# Exploring side-chain swaps in a minibinder against head morphogenesis protein

Target, head morphogenesis protein: MNGPTMCHTRGDSFVVQGRVSQDGIPVDITDWVIRSQVRNGSEVVAELVISMTDATKGLYRAEALDTTNWPLVTLDIDIHYAMPGGYKYTTPTGKVAVKPGGYYAP

Starting binder: QSLYYSKLYERKPKKGGRPRQYLVQAERMPDGKTFKVIIGSDDAEDDPDREAFIQRLLDEAERRLQ

Modelled complex:
């Protein structure tokens, strides 16, 4: 399945906001466990740090603060949701194309 | 009827700056409910229409999963 490709500048913090809704209504995710990995094939490049920005409205943030060591390739990103009651859901795999930064600090 | 929908959108803020990216991932769950996730830049200071744009993305995903 072809997923869309985001772009990321290596060395920048990788910070994205997630927003969860069902049937057009924001979902209270306070008791959910959310995890996300960025992978190169089977190799885990980063486990994103998840924080709730407004859990009652389905808002969370996924981040890797230091991406200096990320390879300059297209990586896979997935988000895993574990809901109360044991139901689990994984998003379709997304893509992150990692580009070199323009900033030079010798 | 699609079981899932995934699309990347780019939006250039009206005040200028680099385009912002919004990855929409949506899926029709086995119980018939539509599950939608927007993954986008956390930076919204220079884009006052960001929320209306995101709402349009959620509406389109709902239509595509109907």
């Amino acid at each position: 399945m072809n997923g869309p490709t985001m772009c990321h500048t290596r060395g920048d913090s990788f910070v994205v906001q997630g927003r969860v809704s069902q049937d057009g209504i924001p979902v209270d995710i306070t008791d959910w466990v959310i995890r996300s990995q960025v992978r190169n094939g089977s190799e885990v490049v980063a486990e994103l740090v998840i924080s709730m920005t407004d859990a009652t409205k389905g808002l969370y943030r996924a981040e890797a603060l230091d991406t200096t060591n990320w390879p300059l390739v297209t990586l896979d990103i997935d988000i895993h949701y574990a809901m109360p009651g044991g139901y689990k859901y994984t998003t379709p795999t997304g893509k992150v194309a990692v580009k070199p930064g323009g900033y030079y600090a010798p | 009827q699609s079981l899932y929908y995934s699309k990347l959108y780019e939006r250039k803020p009206k005040k200028g700056g680099r385009p912002r990216q919004y990855l929409v991932q949506a899926e029709r769950m086995p119980d018939g409910k539509t599950f939608k996730v927007i993954i986008g830049s956390d930076d919204a200071e220079d884009d006052p229409d960001r929320e209306a744009f995101i709402q349009r993305l959620l509406d389109e995903a709902e239509r595509r999963l109907q």

All structures and outcomes here came from prediction, with nothing measured in a laboratory.

## Design 1

Methionine was tried in place of the binder's Gln21, which lay against target Met6 and hydrogen-bonded to the backbone of Cys7. It was predicted to perform worse than the incumbent, the best design so far. No reliable pose emerged, perhaps because methionine could not supply that hydrogen bond.

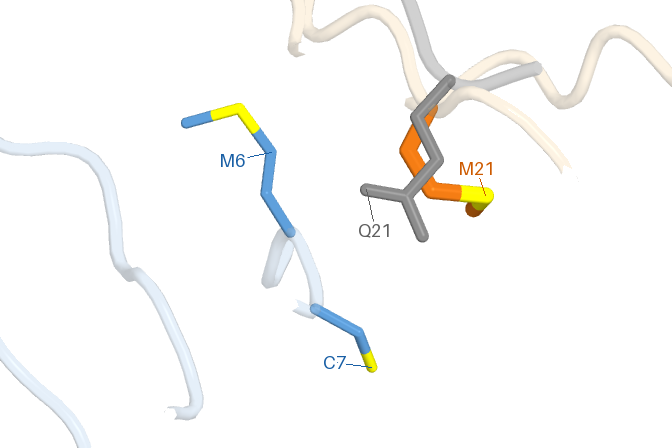
Methionine (orange) in place of Gln21 (gray), with target Met6 and Cys7 (blue). The close-ups each come from a single predicted structure, whose polar contacts are dashed; the text counts only contacts that most of the models share.

## Design 2

Arginine went in place of Phe35, a binder strand residue nestled among target Val20, Trp32, Tyr81 and Tyr89. Predicted affinity fell. The pose became uncertain, and this largely aromatic patch probably resisted burying a charge.

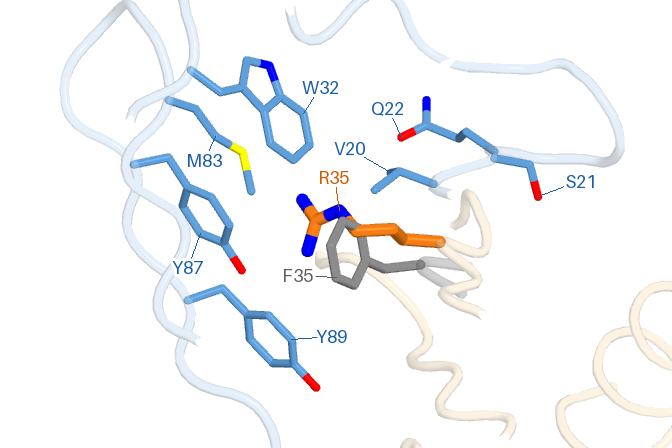
Arginine in place of Phe35, with target residues including Val20, Trp32 and Tyr89.

## Design 3

Aspartate stood in place of the binder's Ile38, whose backbone paired with that of target Arg19. Computed affinity was lower than the incumbent's, with no dependable pose. Aspartate, a poor strand former, may have loosened the pairing despite the positive charge nearby.

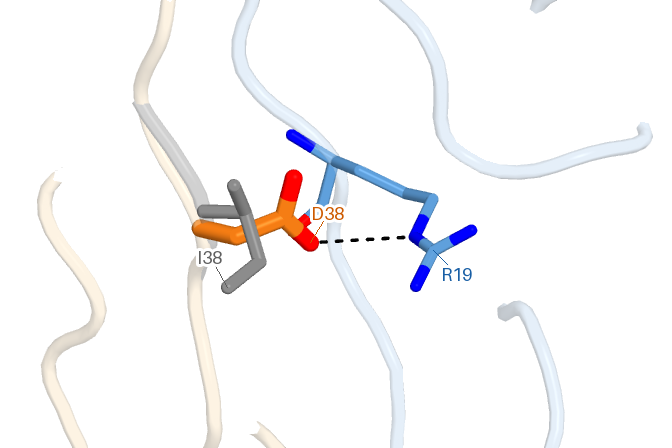
Aspartate in place of Ile38, with target Arg19.

## Design 4

Glutamate was put in place of the binder's Leu23, which rested on target Pro4 and Met6. Contact was expected to weaken greatly. The model could not settle the complex, plausibly because a carboxylate suited those nonpolar partners poorly.

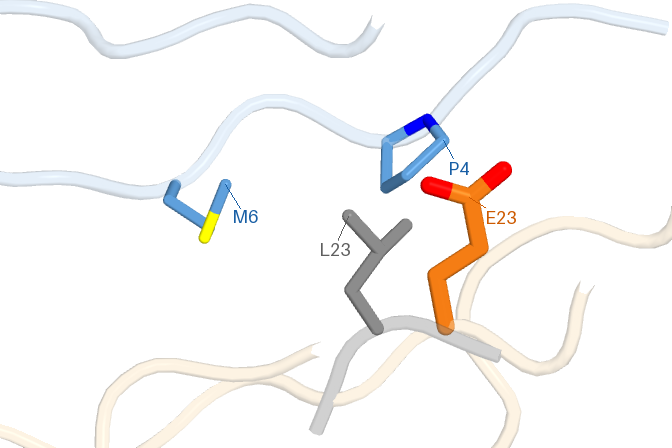
Glutamate in place of Leu23, with target Pro4 and Met6.

## Design 5

The binder received histidine in place of Leu8, leucine in place of Gln25 and histidine in place of Thr34. Leu8 had covered target Pro4 and Met6, Gln25 had hydrogen-bonded to the Pro92 backbone, and Thr34 had paired with Asp23. The combination was predicted to bind less well. Its pose was unresolved, and this result alone could not single out a swap.

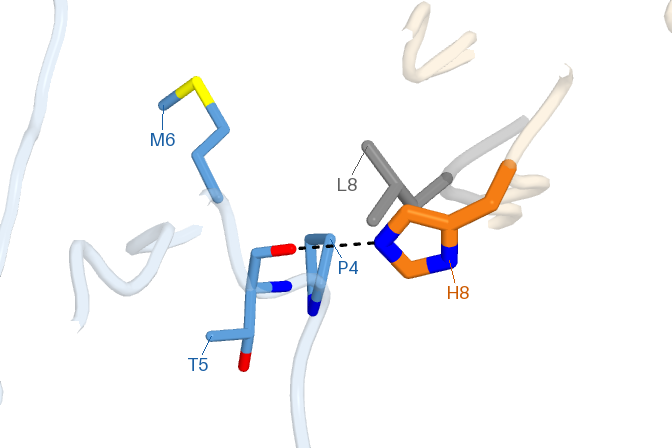
Histidine in place of Leu8, with target Pro4, Thr5 and Met6.

## Design 6

Leucine in place of Gln25 was tried alone, giving up the binder's hydrogen bond to target Pro92. Modelled binding rose, and this became the incumbent. Leu25 settled against target Gly94, and binder Thr34 gained a hydrogen bond to the Asp23 backbone. A nonpolar side chain may have better covered the surface glycine left exposed. In hindsight, one or both histidines probably caused Design 5's decline.

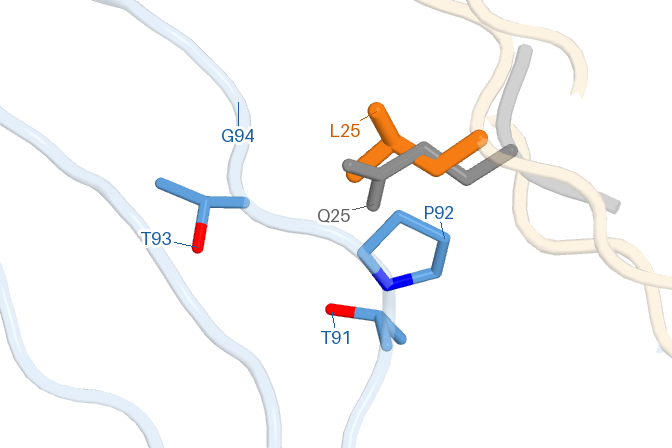
Leucine in place of Gln25, with target Thr91 through Gly94.

## Design 7

The binder took glycine in place of both Gln1 and Ser6, plus arginine in place of Phe35 at the target's aromatic patch. Gln1 had no lasting contact, while Ser6 touched target Pro4. This form was predicted to perform far worse than the incumbent and lacked a reliable pose. The arginine had already been unfavorable alone, and glycine may also have loosened the first strand.

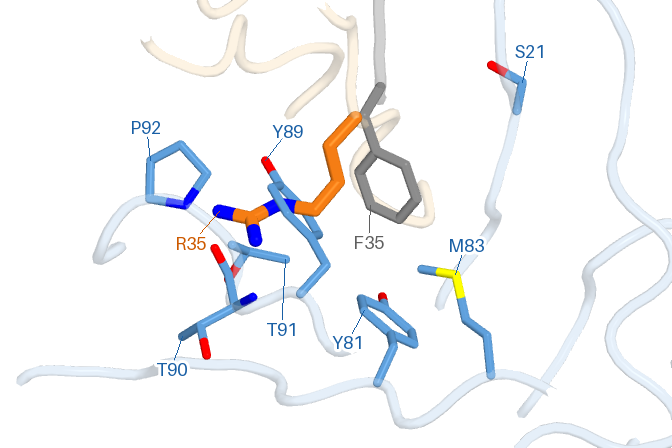
Arginine in place of Phe35, overlaid on the earlier pose, with target residues including Tyr81, Met83 and Tyr89.

## Design 8

Valine went in place of Ile54, which reached from the binder's helix to target Arg19. Predicted affinity dropped. Valine still touched Arg19, but being shorter, it perhaps covered less of the arginine's hydrocarbon stem.

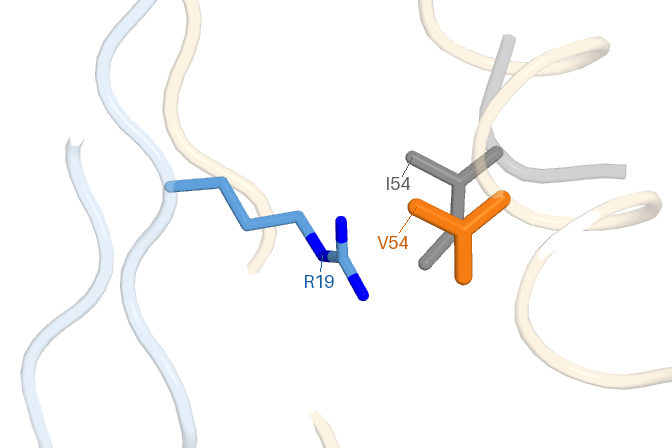
Valine in place of Ile54, with target Arg19.

## Design 9

Glutamate stood in place of the binder's Lys33, which lay along target Gln22 and Asp23. Computed affinity fell far below the incumbent's. No trustworthy pose remained, and repulsion from Asp23 was a likely cause.

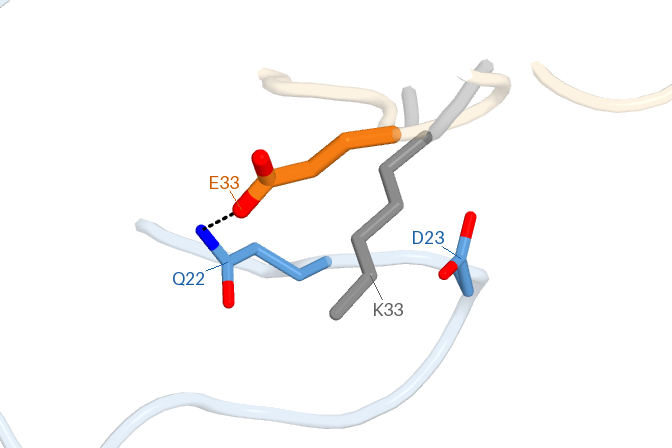
Glutamate in place of Lys33, with target Gln22 and Asp23.

## Design 10

Aspartate was put in place of Arg50, a binder helix residue that hydrogen-bonded to target Gln17 but sat near the like-charged Arg19. The interaction was expected to weaken. Asp50 made no lasting contact, and binder Thr34 lost a hydrogen bond to target Asp23. Aspartate was probably too short to reach Gln17 or profit from Arg19's charge.

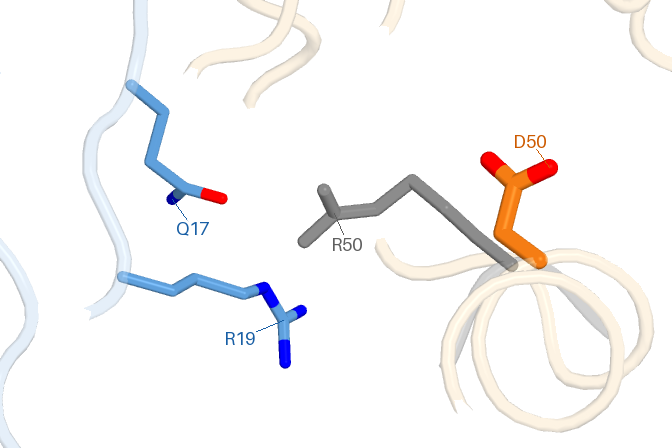
Aspartate in place of Arg50, with target Gln17 and Arg19.

## Design 11

The binder received isoleucine in place of Leu25, lysine in place of Glu27 and threonine in place of Ile39. The old residues had, respectively, touched target Gly94, hydrogen-bonded to Tyr89, and leaned on Val16 and Ile79. Predicted binding was much poorer, with no settled pose. Losing a hydrogen-bond acceptor or nonpolar bulk could have mattered, but the effects were inseparable.

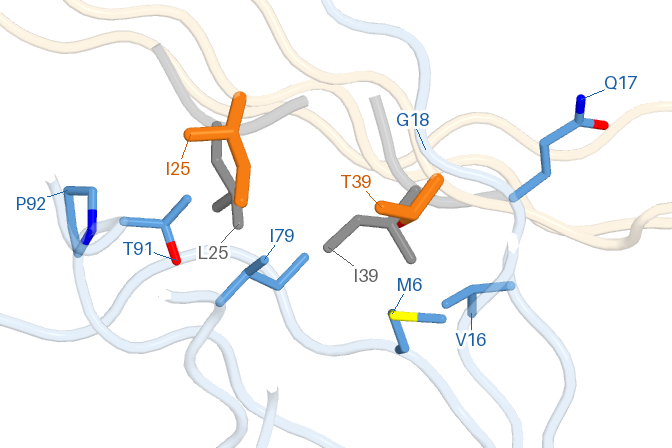
Threonine in place of Ile39 and isoleucine in place of Leu25, with target residues including Val16, Ile79 and Pro92.

## Design 12

Arginine went in place of both Glu27 and Lys33, and methionine in place of Val37. These binder residues had met target Tyr89, Gln22 and Asp23, and Tyr81 and Thr91, respectively. Modelled binding declined steeply, leaving the pose uncertain. Like Design 11, this reversed the charge at position 27, though neither isolated that swap.

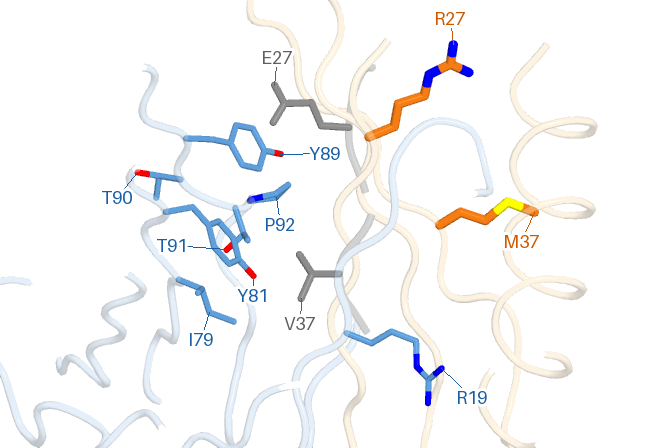
Methionine in place of Val37 and arginine in place of Glu27, overlaid on the earlier pose, with target residues including Tyr81, Tyr89 and Thr91.

## Design 13

Phenylalanine stood in place of the binder's Ala26, which only grazed target Pro92. It was predicted to perform far worse than the incumbent and gave no dependable pose. So faint a contact did not explain the loss, though the ring might have disturbed the binder's own fold.

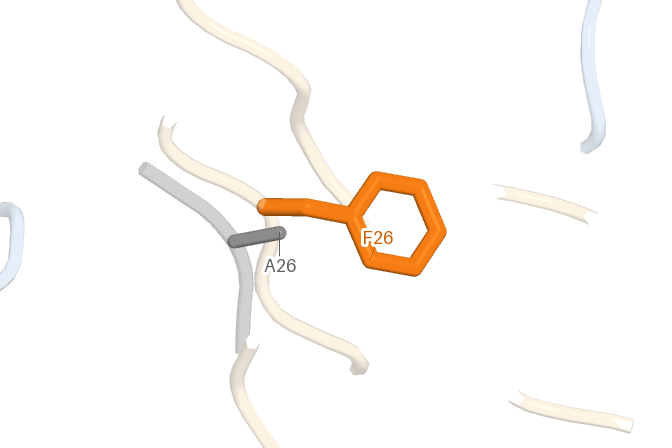
Phenylalanine in place of Ala26, with no target residue close enough to draw.

## Design 14

Tyrosine was tried in place of the binder's Val37, which sat against target Tyr81 and Thr91. Predicted affinity fell sharply. The complex was unresolved, possibly because a space suited to valine could not hold a large ring.

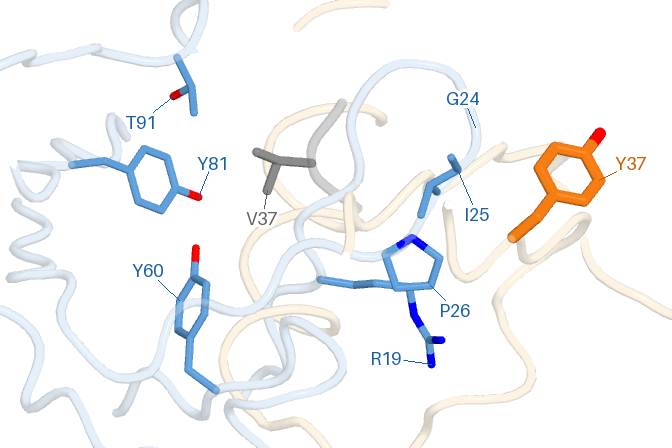
Tyrosine in place of Val37, overlaid on the earlier pose, with target residues including Tyr81 and Thr91.

## Design 15

Valine went in place of Ile38, the binder's backbone partner for target Arg19. Computed affinity improved, and this design took over as incumbent.

The pose shifted, with Val38 now pairing with Gln17, two residues along the target strand. Binder Arg18 gained a salt bridge to target Asp12, Glu27 reached Pro92, and Lys33 met Trp32. Binder Gln21 left target Met6, while Lys33 lost its contact with Asp23 and Thr34 its pairing there. Unlike aspartate, valine kept isoleucine's strand-friendly branching, but the contacts did not reveal why the strand slid.

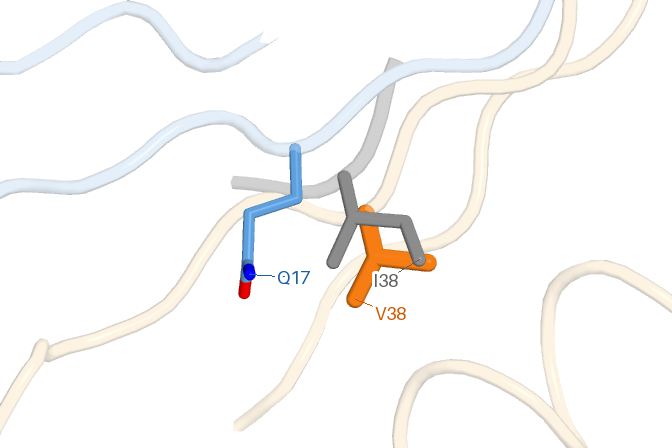
Valine in place of Ile38, with the old binder overlaid on the new pose beside target Gln17.

## Design 16

Lysine was put in place of Gln66, the binder's last residue, which just brushed target Gly24. Contact was expected to weaken greatly. Lys66 found no steady partner, and the pose moved again. Binder Thr34 and Lys36 lost their backbone pairing with target Ser21 and Arg19, while earlier contacts returned, including binder Val37 with target Tyr81. This suggested a slide back toward the old alignment, for no evident local reason.

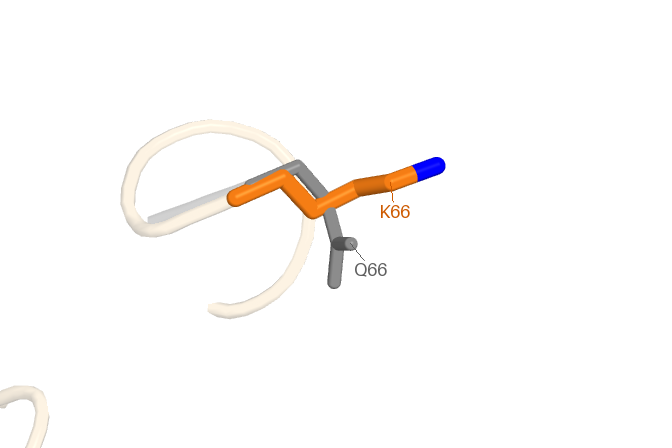
Lysine in place of Gln66, with the old binder overlaid on the new pose and no target residue close enough to draw.

## Design 17

Threonine stood in place of the binder's Lys33, which by now lay against target Gln22 and Trp32. Predicted binding improved, making this the incumbent. Thr33 only skimmed target Val20, Ser21 and Gln22, but neighboring binder Gly32 gained backbone pairing with Asp23. Binder Glu62 lost a hydrogen bond to target Gly24. Threonine may have helped extend the paired strand without bringing glutamate's negative charge near Asp23.

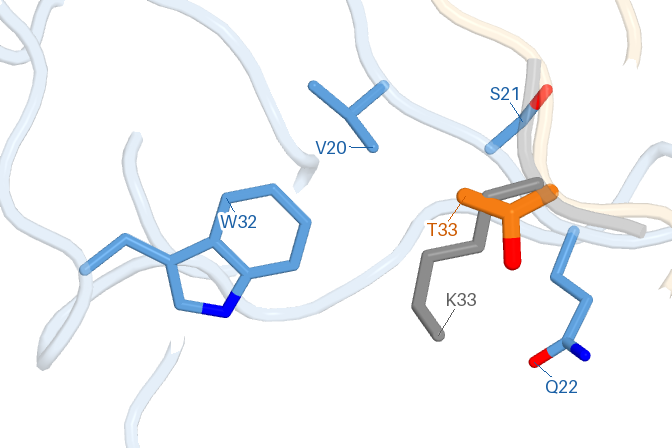
Threonine in place of Lys33, with target Val20, Ser21, Gln22 and Trp32.

## Design 18

The binder received phenylalanine in place of Ile39, isoleucine in place of Gly40 and aspartate in place of Ala44. Ile39 had sat among target Met6, Phe14, Val16 and Ile77, Gly40 had paired with Val15, and Ala44 had no regular partner. Modelled binding rose, and all three swaps were kept.

Phe39 retained its neighbors and added target Gly94. Ile40 preserved the pairing while resting on Val15 and Gln17, and Asp44 made no lasting contact. Binder Ser41 gained a hydrogen bond to target His8, Val37 left Ile79, and Asp42 no longer sat near the like-charged Asp12. Fuller nonpolar coverage plausibly helped, but no swap was tested alone.

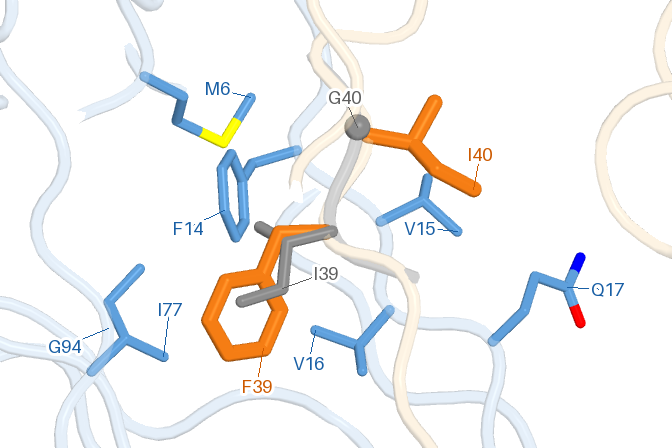
Phenylalanine in place of Ile39 and isoleucine in place of Gly40, with target residues including Phe14, Val15, Val16 and Gln17.

## The resulting binder

Design 18 was the overall best, predicted with a confident interface to bind far better than the start. It carried Leu25, Thr33, Val38, Phe39, Ile40 and Asp44.

Final binder: QSLYYSKLYERKPKKGGRPRQYLVLAERMPDGTTFKVVFISDDDEDDPDREAFIQRLLDEAERRLQ

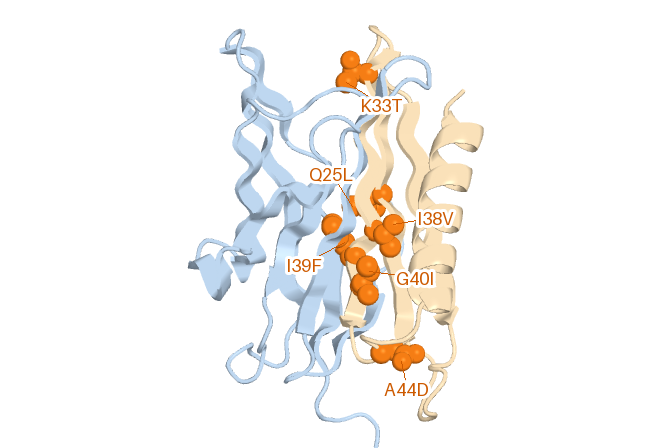
The final complex, with the target pale blue, the binder pale orange and the changed side chains as orange spheres.

## What this target wants

The predictions favored a binder strand, spanning positions 32 to 42, paired with the target's strand region from Ser13 to Asp23. Branched, strand-forming residues suited positions 33 and 38 and, within a combined change, position 40.

Nonpolar side chains anchored that pairing. Binder Phe35 occupied the patch around target Trp32, Tyr81 and Tyr89, Phe39 lay among Met6, Phe14, Val16 and Ile77, and Leu8 and Leu23 covered Pro4 and Met6. Leucine was preferred to glutamine at binder position 25, and isoleucine to valine at 54. At the edges, binder Gln21 and Glu27 kept hydrogen bonds to target Cys7 and Tyr89, while Arg20 and Asp59 formed salt bridges with Asp12 and Arg19.

The predictions disfavored glutamate at binder positions 23 and 33, arginine at 35, aspartate at 38 and 50, methionine at 21, large rings at 26 and 37, and lysine at 66. Most of these were tested before the strand shifted, so they may not all carry over to the final pose.